# Recognition of a Paenibacillaceae peptidase by a helical minibinder

A surface that mixes charged groups with aromatic rings poses two problems at once. A binder must cover the rings, and it must offer partners to the polar groups that it shields from water in doing so. The site on this peptidase from Paenibacillaceae was such a surface, with an arginine-rich helix beside loops bearing tryptophan, tyrosine, histidine and aspartate.

The target, possibly one domain of the enzyme: MDWDQNRGTYHAFISLGAMCQTAHQLRRLGLRRFSGPLDWFITNSSPKLSHLLNTRFNGFMELNNLRHINIVDNHYVLRDTVYQVDSYHDFPVHYNPNQLYPQFKEQVDRRISRFLNTIKTGPVCFVRTHTSSSEARLLEQALYNISHRDFRMLIVNLHNQRGKGVIYEDWGLQRVSSVTIPSGRDWRGSNHHWDLIMKGFN

The starting minibinder, 71 residues long: MSEEDREFFKDFFGEFFGGRTDKAFPNEKNPEFIEARAKGIAAAYQDEEVQKRLRELDLSPHEVIHLLYLN

This is the structural model for those sequences.
């Protein structure tokens, strides 16, 4: 689908990852008006994300699926090994993760419940980075199974090539449009290029 | 967040951030920010009133710290 055909008004804007940039930019643009269950996680596998959506988050972040894989920035990095989703900012090293898990899971479950209700109620614009055309096809099928029929998915990929700006791509998917933009200075991405591509979305 | 919520969290997190205020850090790579954020998050999980407000706002401690101290 051509990118310009998606401009208009949506019931909600929801990040599908792959990283924190998406949720950050959607909030900065005034589009993300509530917290989603994937906003602050790293979704390392798009096929596993498709499965997570199809199961309506069944077993997501269950304690038995969590493994400590690293320590970064004074936090334990925990991975849900079923869905290949990482938490970087929920478990400071000052506590055993088991001590914080009940509060963490309660928040995740509230966000899941709101997500599942919201996506059924009206047309949602989903946004994801770091996604190929074949991965997007599988995600489109999963979203079609669980969402309001008039959903859209925007894929915003990143490049570091000097002199290249915004590159629009049509992958021939009915509800998916793709763009590649300069990656920006840090994890937040390029405010300028997010402003350009998201103009006319409400 | 209301202005009242912002003032509450600034008061709570201020000891970890050296009394600095909104947008003091351009990014999260500064070692001082990294240490302050981890300590602030740990303290927030121990405080009942902080946790109550976080649930009402549907925010985690790291989200509030980023809203207050990162641009």
């Amino acid at each position: 689908m051509d990118w310009d055909q998606n401009r208009g008004t949506y019931h909600a804007f929801i990040s599908l990852g792959a990283m924190c940039q998406t949720a950050h930019q959607l909030r900065r643009l005034g589009l993300r008006r509530f917290s989603g269950p994937l906003d602050w996680f790293i979704t390392n596998s798009s096929p596993k994300l498709s499965h997570l959506l199809n199961t309506r988050f069944n077993g997501f972040m269950e304690l038995n699926n969590l493994r400590h894989i690293n320590i970064v920035d004074n936090h334990y990095v925990l991975r849900d090994t079923v869905y290949q989703v990482d938490s970087y900012h929920d478990f400071p090293v000052h506590y055993n993760p088991n001590q914080l898990y009940p509060q963490f899971k309660e928040q995740v479950d509230r966000r899941i419940s709101r997500f599942l209700n919201t996506i059924k109620t009206g047309p949602v614009c989903f946004v994801r980075t770091h996604t190929s055309s074949s991965e997007a096809r599988l995600l489109e099928q999963a979203l079609y199974n669980i969402s309001h029929r008039d959903f859209r998915m925007l894929i915003v990929n990143l490049h570091n090539q000097r002199g290249k700006g915004v590159i629009y791509e049509d992958w021939g998917l009915q509800r998916v449009s793709s763009v590649t933009i300069p990656s920006g200075r840090d994890w937040r991405g390029s405010n300028h290029h997010w402003d350009l591509i998201m103009k006319g979305f409400n | 967040m209301s202005e009242e919520d912002r003032e509450f969290f600034k008061d709570f997190f201020g000891e970890f951030f050296g009394g600095r205020t909104d947008k003091a850090f351009p990014n999260e790579k500064n070692p001082e920010f990294i240490e302050a954020r981890a300590k602030g998050i740990a303290a927030a999980y121990q405080d009942e009133e902080v946790q109550k407000r976080l649930r009402e706002l549907d925010l985690s401690p790291h989200e509030v710290i980023h809203l207050l101290y990162l641009n």

At the start, the binder's second helix lay along the target's loops around Asn74 and Pro92, its Asp58 met the arginine-rich helix, and its fourth helix reached target Trp40 and Arg27. All structures here were predicted, and each effect reflects a computed rating of the interface rather than a measurement. Each design was built on, and compared with, the best so far, called the baseline.

## E63F

Glu63, in the binder's fourth helix, rested against target Trp40, hydrogen-bonded to it and formed a salt bridge with target Arg111. With phenylalanine in its place, the design scored far below the baseline, and no reliable binding pose emerged. A ring could in principle pack against tryptophan, but it could replace neither polar interaction.

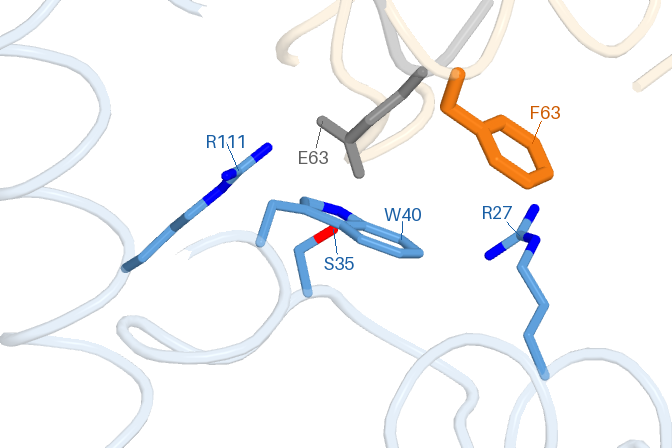
E63F is shown with the old side chain in gray, the new one in orange, and target Arg27, Ser35, Trp40 and Arg111 in blue. Each close-up shows one of several predicted models, with close polar atoms joined by dashes; some don't hold up in repeat predictions, and the text doesn't count them.

## E35N

Asparagine replaced the binder's Glu35, a second-helix residue hydrogen-bonded to target Asn74. The design scored below the baseline. Asn35 only grazed Asn74, suggesting that the shorter, neutral side chain could not maintain the bond.

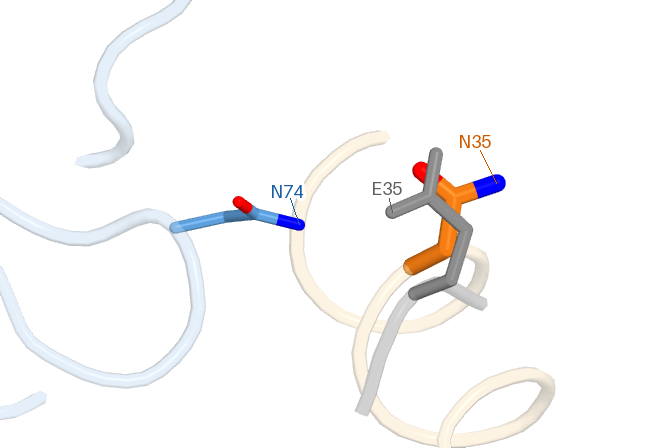
E35N is shown beside target Asn74.

## N71Q

The binder's terminal Asn71, in marginal contact with target Arg188, was lengthened to glutamine. This design scored above the baseline and replaced it. Gln71 was just as loosely engaged, but binder His66 gained a hydrogen bond to target His24 and packing against Trp187, while binder Glu35 lost its bond to Asn74. The benefit may have come indirectly, from a shift in how the binder sat.

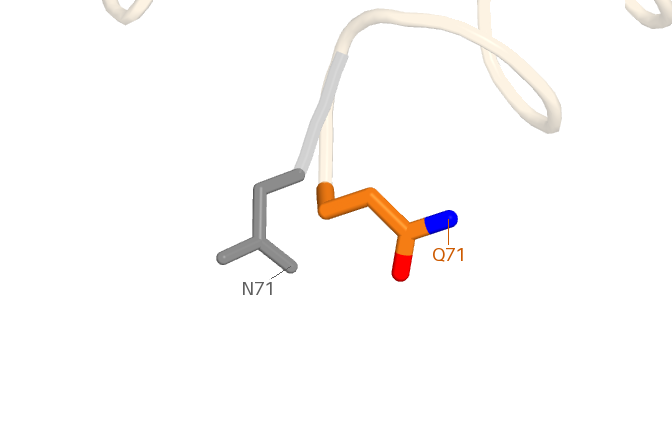
N71Q is shown with no target residue near enough to draw.

## H66L

His66, in the binder's fourth helix, now touched target His24 and Trp187 and hydrogen-bonded to the former. A leucine there scored about level with the baseline, and histidine was retained. Leu66 lay against target Trp40 and Trp187, so nonpolar contact may have offset the missing hydrogen bond.

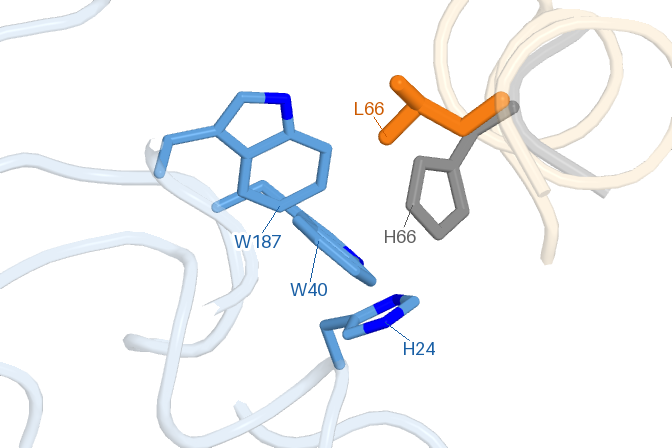
H66L is shown among target His24, Trp40 and Trp187.

## A42H

Histidine was substituted for the binder's Ala42, which sat in the second helix against target Pro92 and His94 and made a backbone hydrogen bond to Tyr95. The score fell far below the baseline, and the binder could not be placed with confidence. The helix probably approached this loop too closely to admit an imidazole ring.

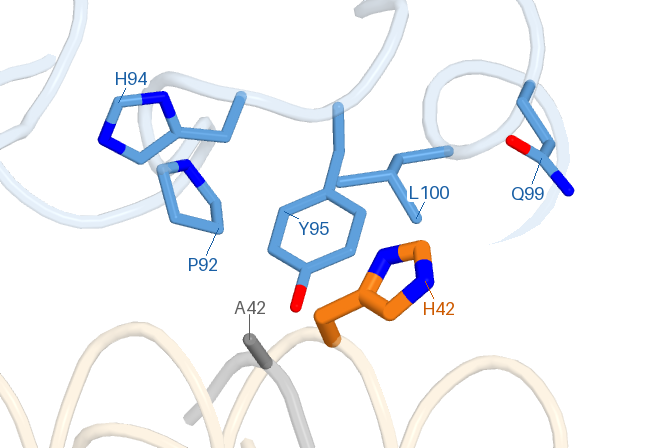
A42H is shown with target Pro92, His94, Tyr95, Gln99 and Leu100.

## Q46K

One helical turn onward, binder Gln46 both packed against target Tyr95 and hydrogen-bonded to it. Changing it to lysine lifted the score above the baseline, and the substitution was kept. Lys46 preserved the packing without the bond, while binder Ala42 lost contact with Pro92. Lysine's methylene chain may have suited the aromatic ring, although the contacts did not clearly explain the gain.

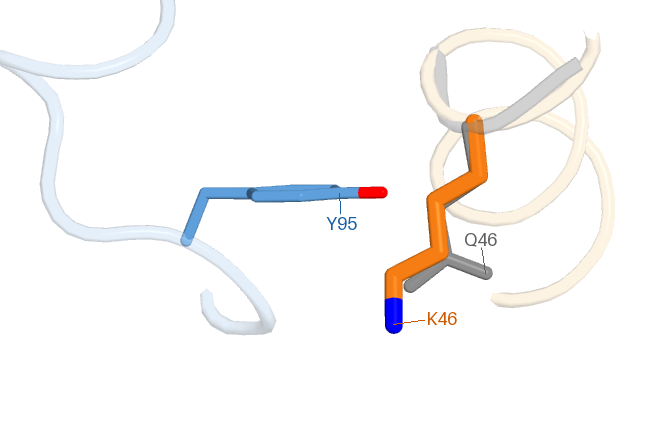
Q46K is shown beside target Tyr95.

## E63Q

Binder Glu63, still engaging target Trp40 and Arg111, was exchanged for its amide, glutamine. The design scored far below the baseline and yielded no dependable pose. Because glutamine keeps the length and can still form hydrogen bonds, the result pointed to a need for negative charge next to Arg111.

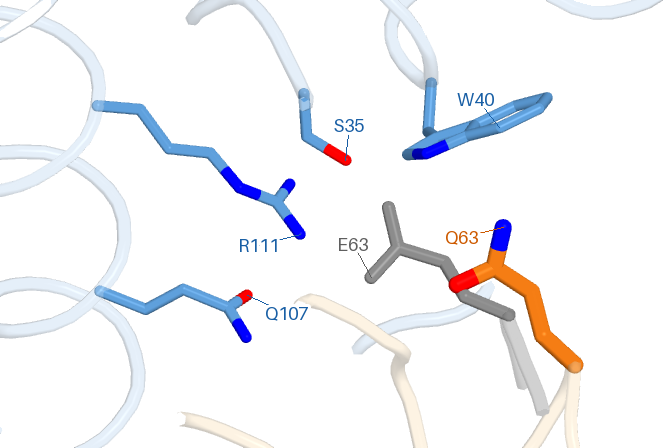
E63Q is shown with target Ser35, Trp40, Gln107 and Arg111.

## E63T

Threonine next replaced the same glutamate at target Trp40 and Arg111. This design also came in far below the baseline, with its placement uncertain. Short, neutral and branched, threonine presumably supplied neither the reach nor the charge, and it is also less suited to a helix.

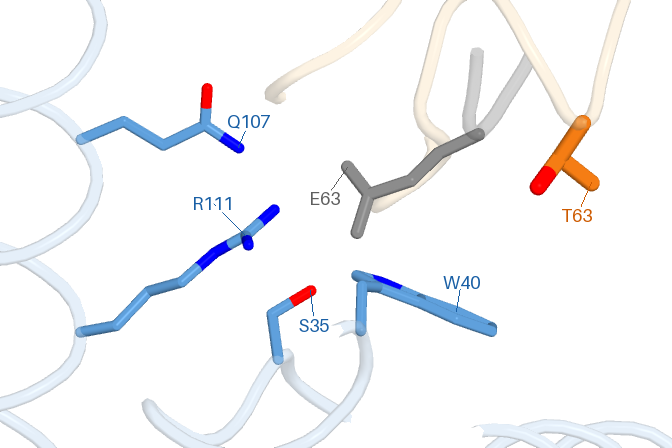
E63T is shown near target Ser35, Trp40, Gln107 and Arg111.

## R37K and L67V

Binder Arg37, salt-bridged from the second helix to target Asp73, became lysine, while Leu67, lying against target Arg27 from the fourth helix, became valine. Together they scored below the baseline. Lys37 hydrogen-bonded to target His89 in place of the salt bridge, and Val67 made no lasting contact. Elsewhere, binder Ser60 gained a bond to target Gln107, but binder Tyr45 lost packing against Pro92 and Tyr95. Either shortened side chain could have been responsible.

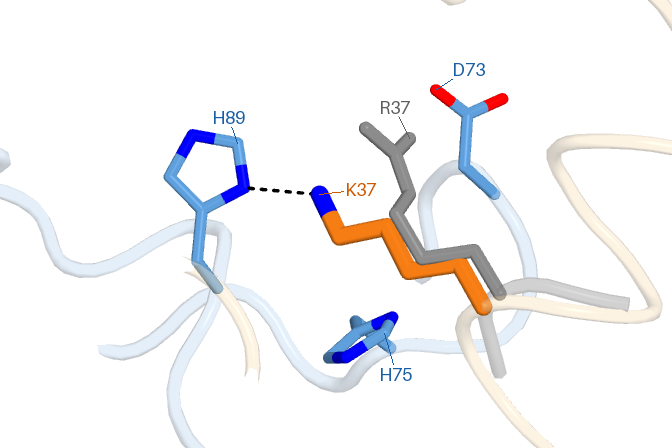
R37K is shown with target Asp73, His75 and His89.

## K46R

Arginine took the place of binder Lys46, which rested on target Tyr95. The result scored below the baseline. Arg46 still touched Tyr95 and binder Ala42 regained Pro92, but binder Leu70 lost its backbone hydrogen bond to target Arg188. Positive charge alone therefore seemed not to explain lysine's advantage, and the broad guanidinium group may have altered the fit.

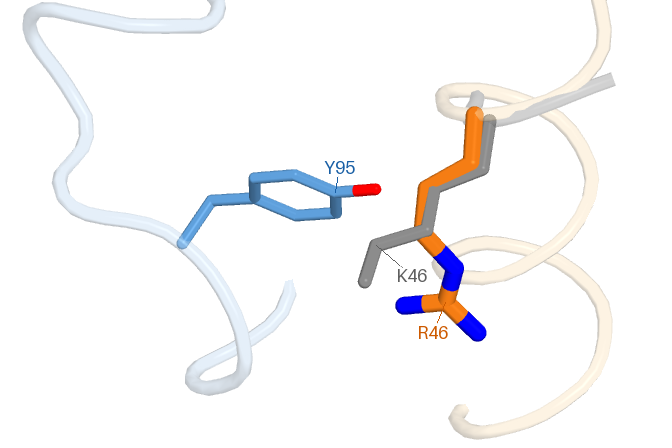
K46R is shown next to target Tyr95.

## S60G

Ser60, in the loop before the binder's fourth helix, only brushed target Gln107 and Arg111. Its replacement by glycine scored below the baseline. Those faint contacts persisted, while others rearranged: binder Tyr45 traded packing on Tyr95 for a bond to the backbone of target Asp90, and the backbone bond to Arg188 passed from binder Leu70 to Gln71. Glycine may have loosened a loop that positioned the neighboring helices.

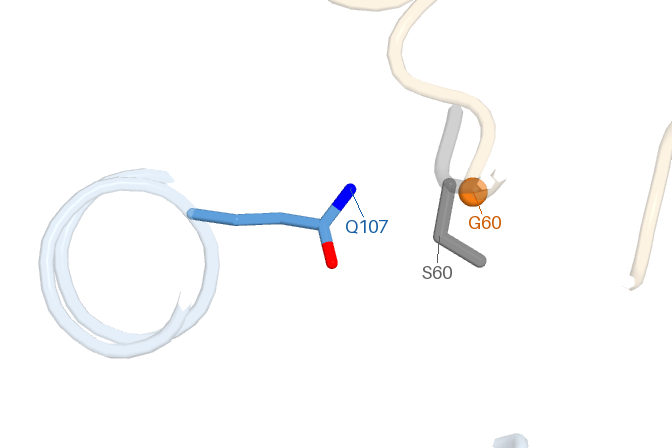
S60G is shown beside target Gln107.

## E63D

Aspartate was substituted for binder Glu63, the partner of target Trp40 and Arg111. The design scored far below the baseline, with no trustworthy pose. The charge was unchanged but the side chain was one methylene shorter. Taken with the glutamine result, this implied that the site needed both a carboxylate and glutamate's reach.

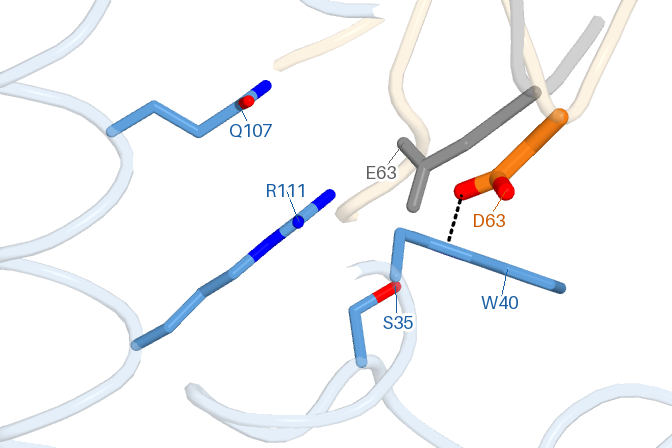
E63D is shown among target Ser35, Trp40, Gln107 and Arg111.

## I41E

Ile41, a nonpolar residue of the binder's second helix in contact with target Pro92, was changed to glutamate. Scoring above the baseline, this design was carried forward. Glu41 kept the proline contact and added a hydrogen bond to target His75, so its hydrocarbon stem and polar tip apparently each found a partner. Along the helix, binder Ile34, Lys39 and Ala42 gained packing, although losses included the salt bridge from binder Arg37 to target Asp73.

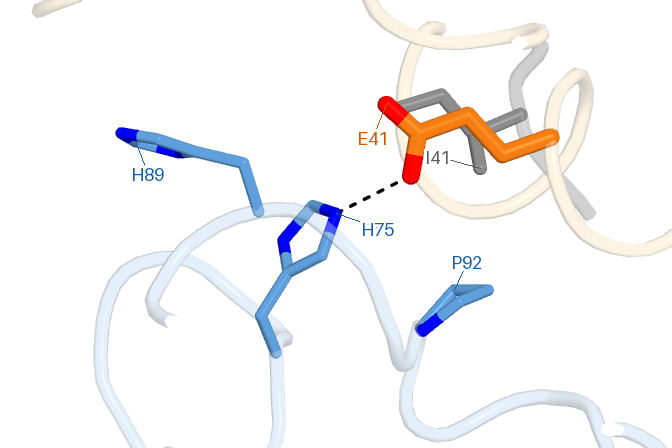
I41E is shown with target His75, His89 and Pro92.

## H62L

His62, in the binder's fourth helix, leaned on target His89. With leucine there, the score dropped below the baseline. Leu62 still met His89, but packing was lost from binder Ala42, Tyr45 and His66 to target Pro92, Gln103 and Trp187, respectively. The flat, polar ring may have seated the binder better than a branched aliphatic group.

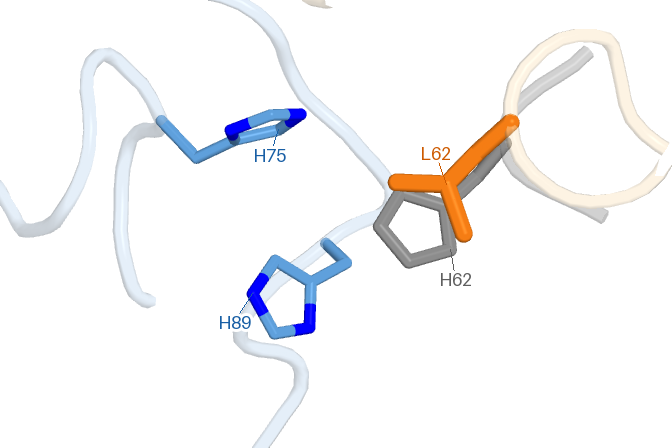
H62L is shown near target His75 and His89.

## E41Y

Tyrosine replaced binder Glu41, which bonded to target His75 and touched Pro92. This design scored far below the baseline. Tyr41 retained only the proline contact, while binder Ala38 lost its packing on Asn74 and binder Tyr45 and Gln51 lost hydrogen bonds to target Gln103. Isoleucine had also lacked the His75 bond, so the size of the drop suggested an added cost from the ring's bulk.

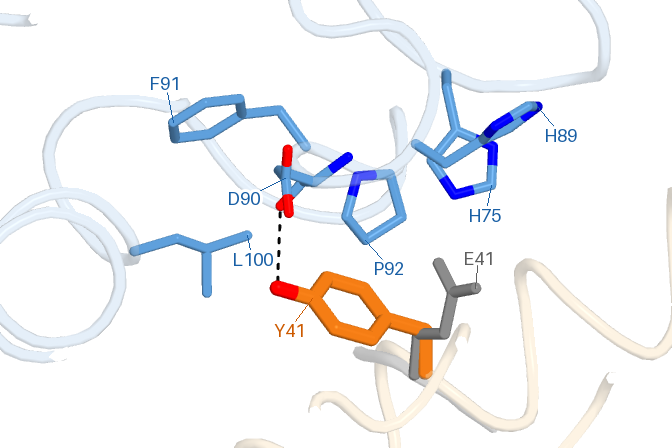
E41Y is shown with target His75, His89, Asp90, Phe91, Pro92 and Leu100.

## V64A and Q71D

Binder Val64, a fourth-helix residue without stable target contact, became alanine, and the terminal Gln71, which skimmed target His24 and Arg188, became aspartate. The pair scored above the baseline, and both were kept. Asp71 formed a salt bridge with target Arg27 and binder Leu70 gained a backbone bond to Arg188, while Ala64 stayed unengaged. The new charge pair was a plausible cause, but neither substitution was tested alone.

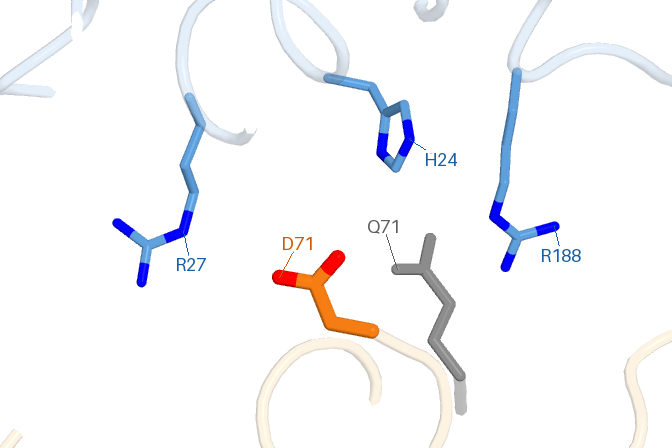
Q71D is shown with target His24, Arg27 and Arg188.

## A38S and S60D

Serine replaced binder Ala38, which lay against target Asn74 from the second helix, and aspartate replaced binder Ser60, at the fringe of target Gln107 and Arg111. The combination scored below the baseline. Ser38 added a hydrogen bond to Asn74, but binder Lys39, Glu41 and Ala42 lost packing on the Pro92 loop. Asp60 sat near target Asp90, a like charge. Repulsion, a displaced helix or both may have outweighed the new bond.

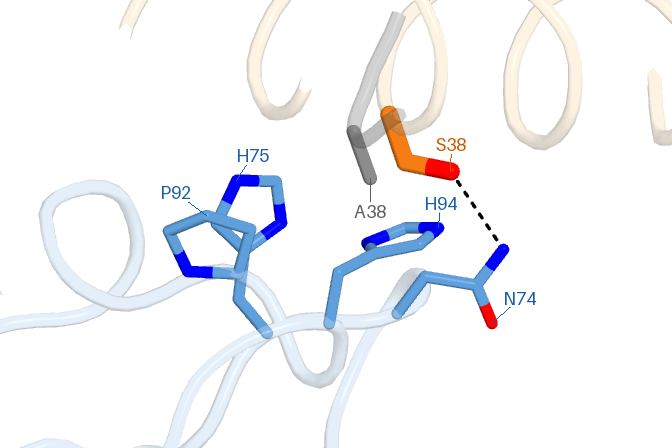
A38S is shown among target Asn74, His75, Pro92 and His94.

## E7K and K29S

Glu7 in the binder's first helix became lysine, and Lys29 in a binder loop became serine; neither had consistently touched the target. The score was essentially unchanged, and the baseline stood. The new residues also made no steady contact, which probably explained why their altered charges mattered so little.

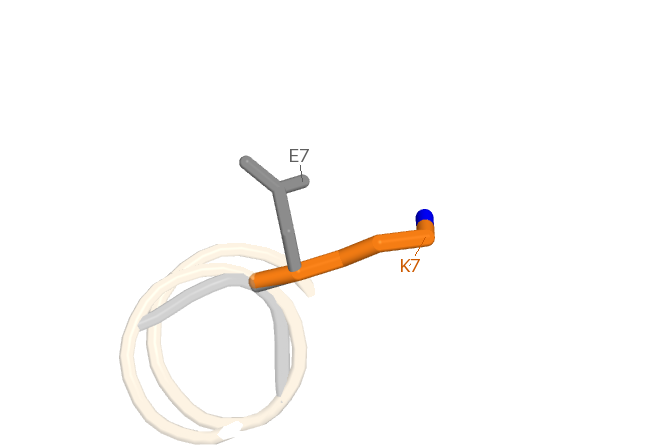
E7K is shown without target residues, none being close enough to draw.

## I41E, Q46K, V64A and N71D together

The best design was the one produced by V64A and Q71D. It also carried Q46K and I41E, had reached Asp71 by way of glutamine, and scored far above the starting design, with a confidently predicted interface.

Its sequence: MSEEDREFFKDFFGEFFGGRTDKAFPNEKNPEFIEARAKGEAAAYKDEEVQKRLRELDLSPHEAIHLLYLD

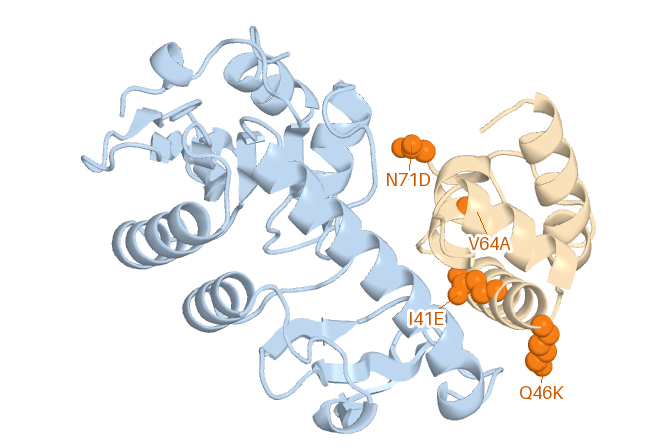
The whole final complex is shown with the target in pale blue, the binder in pale orange, and side chains that differ from the start as orange spheres.

## What the predictions favored

The clearest preference was for glutamate at binder position 63, engaging target Trp40 and Arg111. No replacement tried was tolerated, not even aspartate or glutamine. Other binder carboxylates met target arginines in the best design: Asp58 paired with Arg110, Arg111 and Arg114, Glu28 with Arg188, and Asp71 with Arg27. The first two were never varied, and the last arrived together with Ala64.

Along the binder's second helix, the predictions favored a close fit: a small alanine at 42 against target Pro92 and His94, glutamate at 41 reaching His75, and lysine at 46 on Tyr95. In the fourth helix, histidine was preferred to leucine at 62, whereas either served at 66 against target Trp187.

The predictions disfavored bulky rings at binder positions 41 and 42, arginine at 46, glycine at 60 and, in the starting design, asparagine at 35. Paired substitutions argued less firmly against shortening binder Arg37 or Leu67, and against serine at 38 or an acid at 60, near target Asp90. Even on this arginine-rich surface, negative charge appeared useful only where the side chain could reach a specific partner.